# Nanobody mutations against a U2A'/phosphoprotein 32 family domain

The nanobody covered a surface near the N-terminus of its target, made of a phenylalanine-rich strand, a short helix and neighbouring loops. The target was a U2A'/phosphoprotein 32 family A C-terminal domain-containing protein from Cucujiformia. All structures were computed, and every statement about binding rests on a prediction rather than a measurement.

Target sequence: MFFFCFSINKINSLADFQYCKRLEELYIRQNDIRDLNEVVYLQNLSNLKNLWLGENPCSNTEGYRRAVLKALPQLQKLDNIAVTQEELRDAQRNGR

Starting nanobody: EVQLVESGGGLVQAGGSLRLSCVASGISSSLENMAWYRQPPGNERDWVATIVRKLTGYADSVKGRFTVSRDNAKNTLYLQMNSLEPEDTATYYCWDHENNIWGQGTLVTVSS

The predicted pose of the binder on its target:
Amino acid sequence: MFFFCFSINKINSLADFQYCKRLEELYIRQNDIRDLNEVVYLQNLSNLKNLWLGENPCSNTEGYRRAVLKALPQLQKLDNIAVTQEELRDAQRNGR
Amino acid sequence: EVQLVESGGGLVQAGGSLRLSCVASGISSSLENMAWYRQPPGNERDWVATIVRKLTGYADSVKGRFTVSRDNAKNTLYLQMNSLEPEDTATYYCWDHENNIWGQGTLVTVSS
């Protein structure tokens, strides 16, 4: 319903999305997001439930899924894979 | 109160072009986070294009043929549609993300 699809583009930053407070789904697969810390821009999007960020350079980072879920615990799906409560609890444990 | 009014639709032959306009009223600020959707006859509403601040994105079926743009001085969002195909026949709607407002739509018919 409230979604943006930018897949297969050359976007290199998530900063412009931080103001989209109603956003529920963001499809940004196959772009040029290099720094995984970019996901912090999405942190206050409390309605964001579904993110597809795969096939970006940042998605090759070791611990990628855990890091995204630590920053964005509101997600119900990441890269078309449902988020489990076990994953969320594990991601919120600092230093693990 | 925000209202969006689309215009520019009509009958065009395949291969032709149209430019749709979406004029916003009741707001003085820019159209920062906007989208175009279309509803083919008898089908569900499909995403076409999005503009978020300076970023643009397109559905695969229109990429390279359609261009979304914004003229903040006129409070108007545009959709330039080139190389139109019969499959592009639909009612086109603009959508304002921040206000959650849809326009009434403008009909585009592409004849073969």

Numbering is sequential along each chain and follows no antibody scheme. At the start, the binder's CDR2 lay across target F4, F6, I11, D16, F17 and Y19, while CDR3 met target F2, F4, C20, R22 and L23. Framework residues added contacts along target F3 to I8. Each round mutated the parent, meaning the best design so far, and was compared with it.

## Round 1: V52T

V52T in CDR2 weakened the modelled interaction and was dropped. The valine had nestled against target F4, F6, D16 and F17, whereas the variant could not be placed reliably. Threonine swaps a methyl for a hydroxyl, which probably suited these largely aromatic surroundings poorly.

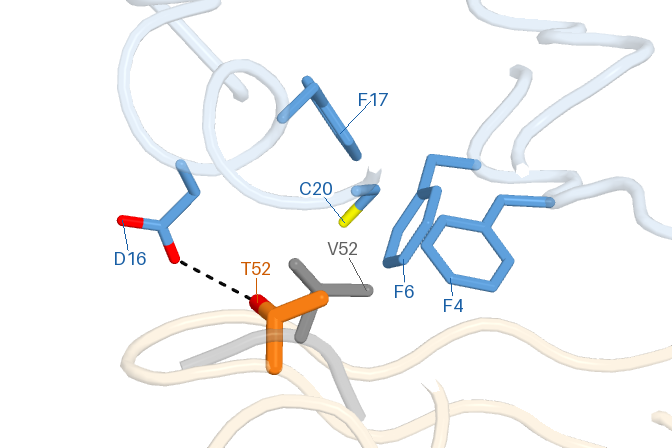
V52T with target F4, F6, D16, F17 and C20, showing the old side chain in gray, the new one in orange and target residues in blue. Each close-up shows one of several predicted models, with close polar atoms joined by dashes; the text goes by what most predictions agree on, which may be fewer bonds.

## Round 2: N100W

With N100W in CDR3, the modelled interaction became weaker, and the parent stayed. The asparagine had rested against target F2 and R22. The variant's position was uncertain, so crowding by the much larger indole is only a possible explanation.

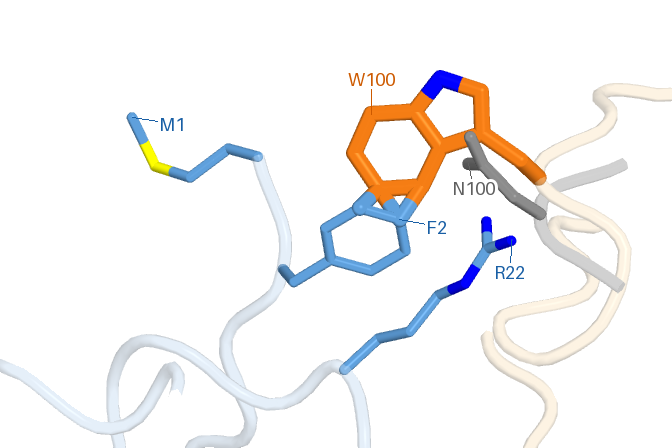
N100W with target M1, F2 and R22.

## Round 3: W95F

W95F in CDR3 left the modelled interaction about the same and was not kept. Tryptophan had lain against target F2 and F4, while phenylalanine only grazed target M1. Binder W47, T50 and V52 lost contact with target F3, F4 and D16, respectively, but the backbone of binder Y58 gained a hydrogen bond to target N9. The binder appeared to settle into a different, comparable fit.

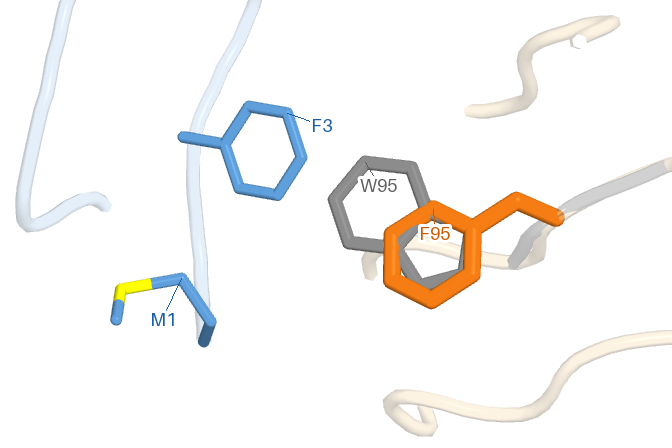
W95F with target M1 and F3, the old binder laid onto the new pose.

## Round 4: Y58L

The modelled interaction was essentially unchanged by Y58L in CDR2, so tyrosine remained. It had only brushed target C5, and leucine made no consistent contact, suggesting that this side chain contributed little.

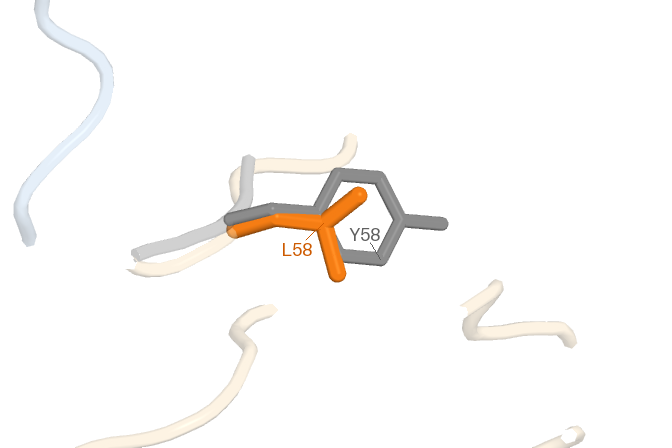
Y58L, with no target residue close enough to be drawn.

## Round 5: K54R

K54R in CDR2 made no appreciable difference to the modelled interaction and was set aside. Lysine had been marginally in touch with target D16, and arginine formed a salt bridge to it. However, binder K63 lost its hydrogen bond to the backbone of target S7. Binder R53 already paired with that aspartate, which may have limited the value of another positive partner.

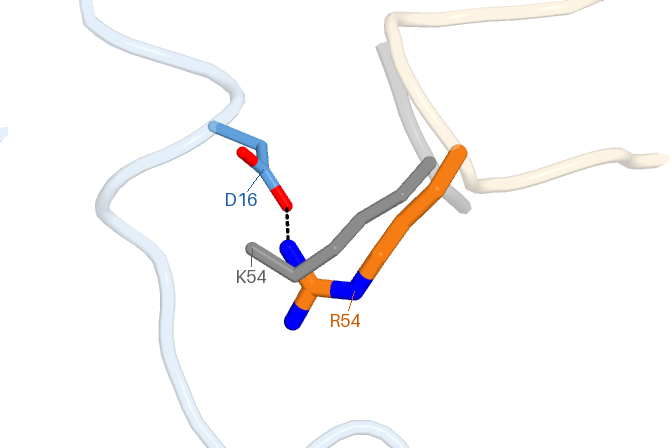
K54R with target D16.

## Round 6: T56V

After T56V in CDR2, the modelled interaction held roughly level, and the parent was retained. Threonine had skimmed target F6 and N9, while valine skimmed only F6, and binder N100 lost contact with target R22. The threonine hydroxyl seemed dispensable.

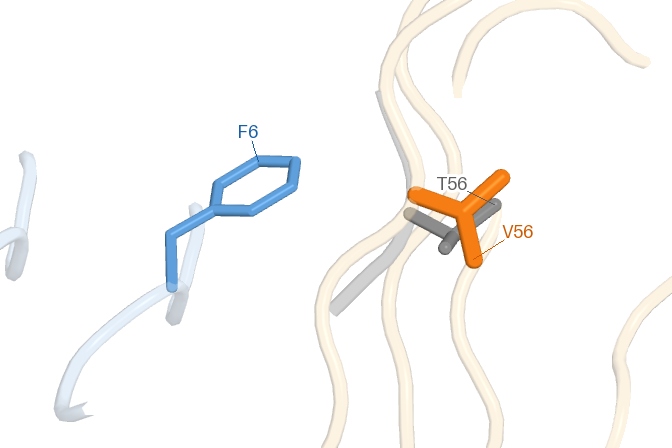
T56V with target F6.

## Round 7: G57V and H97Q

Combining G57V in CDR2 with H97Q in CDR3 gave a weaker modelled interaction, and both were discarded. Glycine had made slight contact with target C5, F6 and N9. Histidine had sat against target F4, C20, R22 and L23, hydrogen bonding to the R22 backbone. No dependable pose emerged, and either the added bulk or the lost ring could have been responsible.

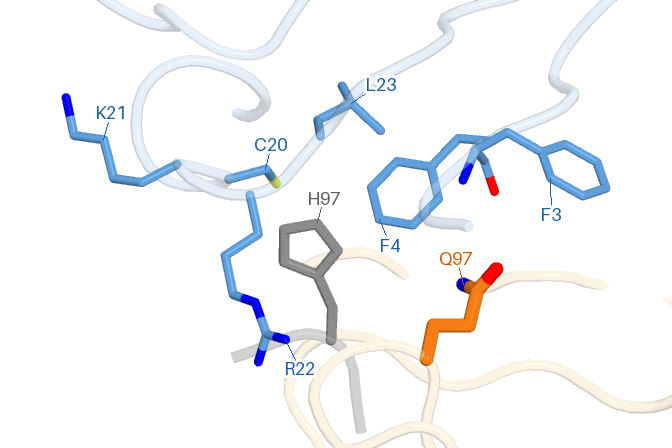
H97Q with target F3, F4, C20, K21, R22 and L23.

## Round 8: G57L

G57L alone weakened the modelled interaction and was not adopted. The variant could not be positioned with confidence. Leucine may have been too large for the space that glycine left beside target C5, F6 and N9.

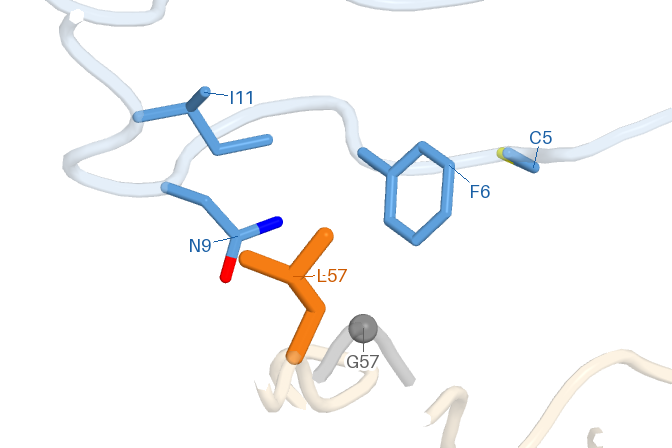
G57L with target C5, F6, N9 and I11.

## Round 9: G57F and N100S

The modelled interaction grew weaker with G57F and N100S, leaving the parent in place. The pose was again uncertain. Phenylalanine may have crowded the region around target C5 and F6, but serine could also have given up the asparagine's contacts with target F2 and R22.

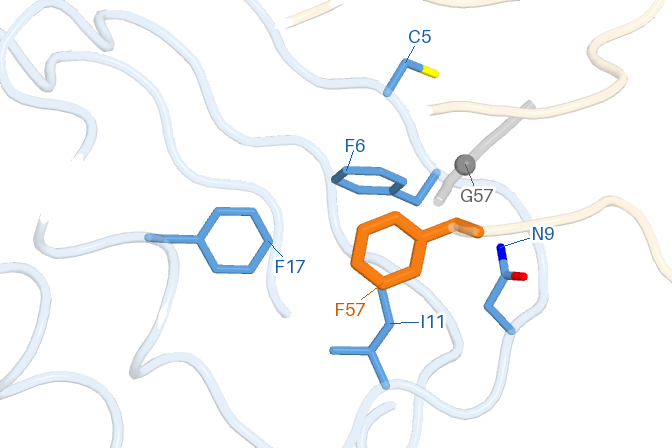
G57F with target C5, F6, N9, I11 and F17.

## Round 10: W95Y

W95Y made the modelled interaction weaker and was rejected. No trustworthy arrangement replaced the tryptophan's packing against target F2 and F4. Because phenylalanine had been tolerated, the smaller ring alone was an unlikely cause, and the tyrosine hydroxyl may have lacked a partner.

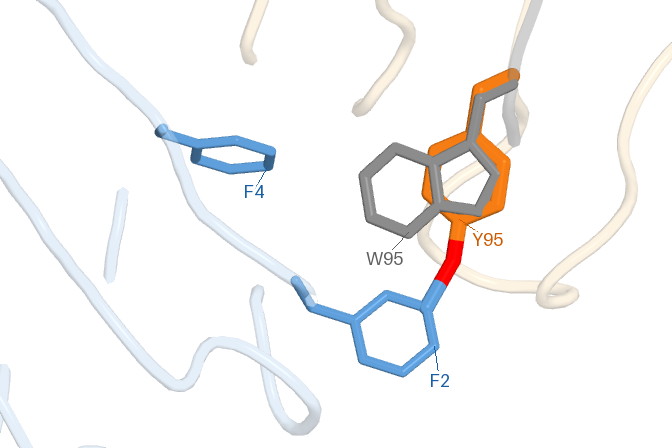
W95Y with target F2 and F4.

## Round 11: G57S

G57S strengthened the modelled interaction, and the variant became the parent. Where glycine had made only glancing contacts, serine hydrogen bonded to the backbone of target C5 and leaned against target F6. The gain came despite binder K63 losing its hydrogen bonds to the backbone of target S7 and I8. Serine was probably small enough to fit where leucine had not, while offering a hydroxyl to the strand.

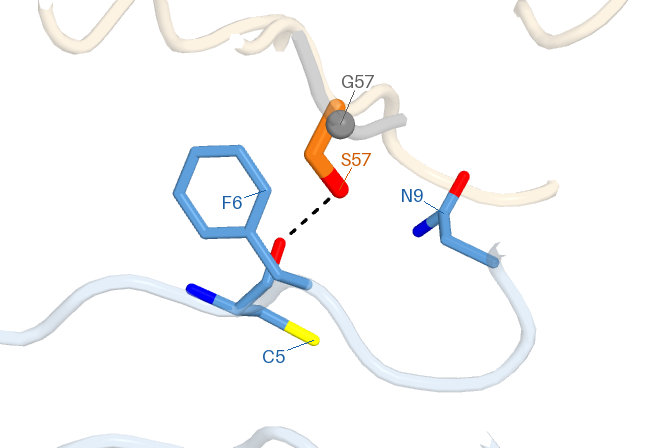
G57S with target C5, F6 and N9.

## Round 12: T50N and H97R

A much weaker modelled interaction followed T50N in CDR2 together with H97R, and neither was kept. Threonine had contacted target F4 and F6, while histidine had met target F4, C20, R22 and L23, with hydrogen bonding to R22. The variant had no reliable placement. An amide among aromatic rings or a positive charge near target K21 and R22 could each have been costly.

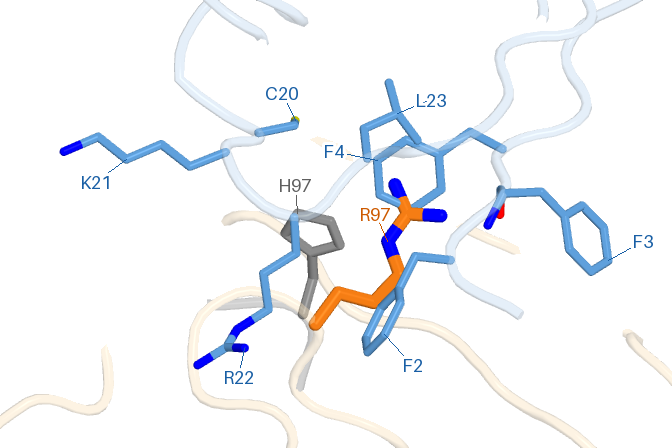
H97R with target F2, F3, F4, C20, K21, R22 and L23, the variant laid onto the earlier design's pose.

## Round 13: E98D

With E98D in CDR3, the modelled interaction became stronger, and the mutation was carried forward. Both residues hydrogen bonded to target R22 through their own backbone and both were acidic, so the contacts did not explain the gain.

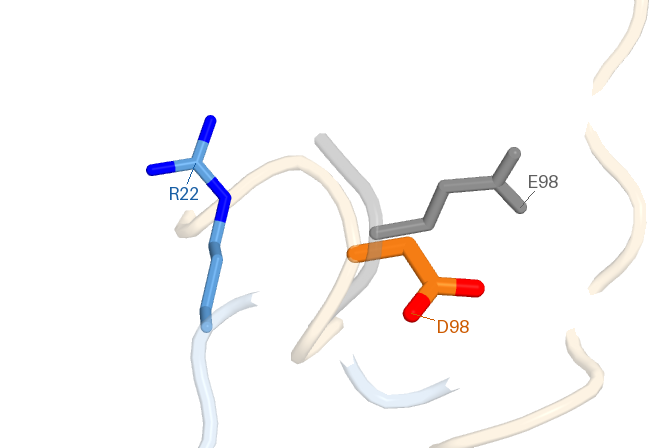
E98D with target R22.

## Round 14: H97W and N100D

H97W with N100D greatly weakened the modelled interaction, so the parent stood. Tryptophan touched the same target residues as histidine had: F2, F4, C20, R22 and L23. Aspartate kept the asparagine's contact with target F2 but lost that with R22. These modest differences did not account for so large a drop, and neither mutation was tested alone.

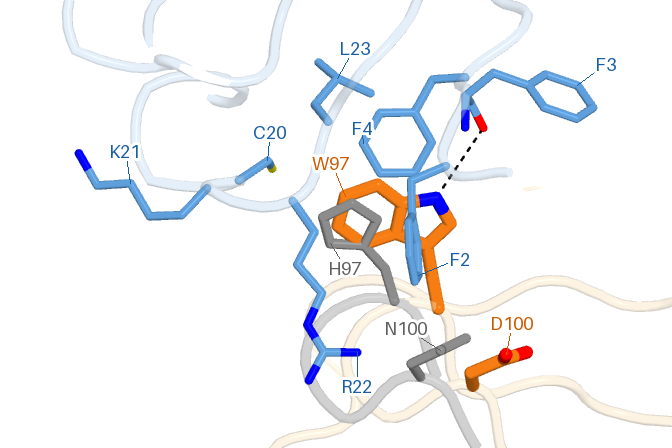
H97W and N100D with target F2, F3, F4, C20, K21, R22 and L23.

## Round 15: R53Y

R53Y in CDR2 left the modelled interaction far weaker and was dropped. Arginine had lain against target D16 and formed a salt bridge with it, whereas the variant's pose was unresolved. Neutral tyrosine could not supply that charge pair, the likeliest reason for the loss.

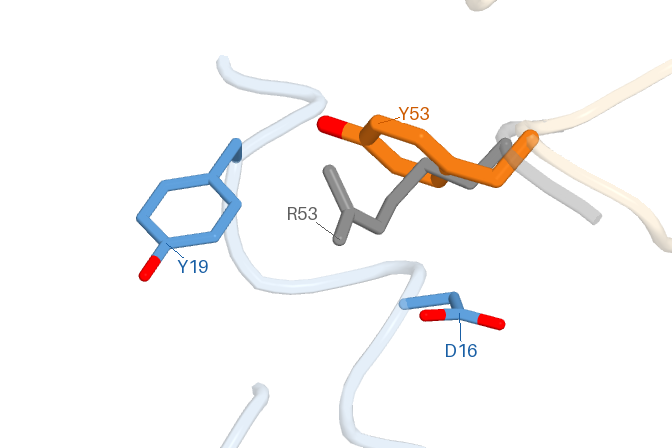
R53Y with target D16 and Y19.

## Round 16: N33Q and T50S

N33Q in CDR1 and T50S together produced a stronger modelled interaction, and both entered the parent. The longer glutamine pressed against target F4 and C20, which asparagine had only grazed. Serine preserved the threonine's contacts with target F4 and F6. Elsewhere, binder R53 gained contact with target Y19, and binder W95 with target F4. Extra reach at one position and less bulk at the other may have improved the fit, but their effects could not be separated.

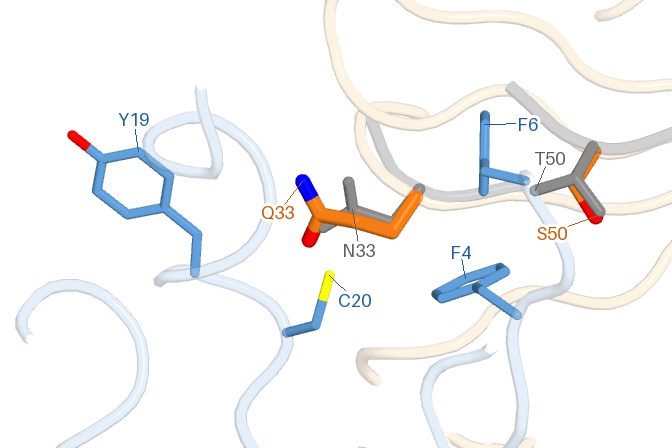
T50S and N33Q with target F4, F6, Y19 and C20.

## Round 17: T56H and H97F

The modelled interaction strengthened with T56H and H97F, and both were retained. Histidine at binder position 56 brushed target F6 and N9, as threonine had. Phenylalanine at 97 kept the contacts with target F2, F4, C20, R22 and L23 but gave up the hydrogen bond to the R22 backbone. Binder W95 also lost contact with target F4. A nonpolar ring plausibly suited this largely hydrophobic patch, although the gain belonged to the pair.

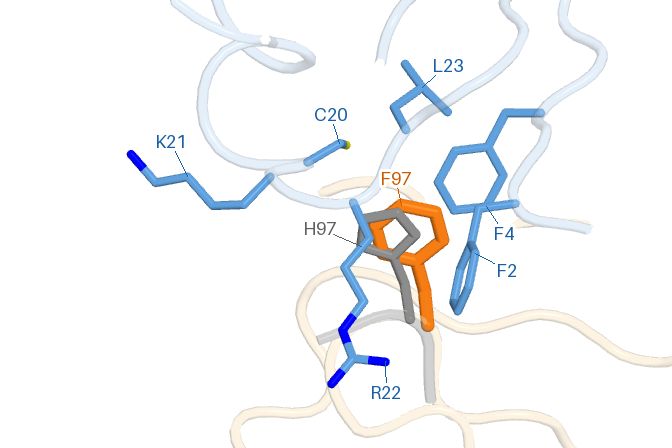
H97F with target F2, F4, C20, K21, R22 and L23.

## The best design

The design from round 17 was the best overall, carrying N33Q, T50S, T56H, G57S, H97F and E98D. Its modelled interaction was far stronger than that of the starting nanobody, and its interface was predicted with confidence.

Final nanobody: EVQLVESGGGLVQAGGSLRLSCVASGISSSLEQMAWYRQPPGNERDWVASIVRKLHSYADSVKGRFTVSRDNAKNTLYLQMNSLEPEDTATYYCWDFDNNIWGQGTLVTVSS

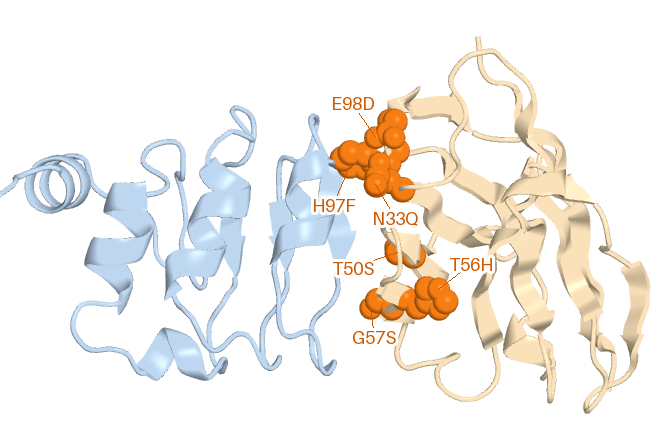
The whole final complex, with the target in pale blue, the binder in pale orange and side chains that differ from the start as orange spheres.

## What this target wanted from a binder

The predictions favored nonpolar cover for the target's aromatic surface. Binder V52 and L55 lay over target F6 and F17, W95 met target F2, and F97 spanned target F2, F4, C20, R22 and L23. Binder Q33 and S50 also flanked target F4, though they, like F97 and H56, were supported only by paired mutations.

The favored polar contacts were a positive side chain at binder position 53 for target D16, joined in the final design by binder K54, and a small hydroxyl-bearing residue at 57 for the backbone of target C5 and for target N9. Aspartate was preferred to glutamate at binder position 98, for unclear reasons.

On the binder, the predictions argued against threonine at 52, tyrosine at 53 or 95, leucine at 57 and tryptophan at 100. Valine or phenylalanine at 57, asparagine at 50, glutamine, arginine or tryptophan at 97, and serine or aspartate at 100 appeared only in pairs with weaker predicted binding, so the case for avoiding each was less certain.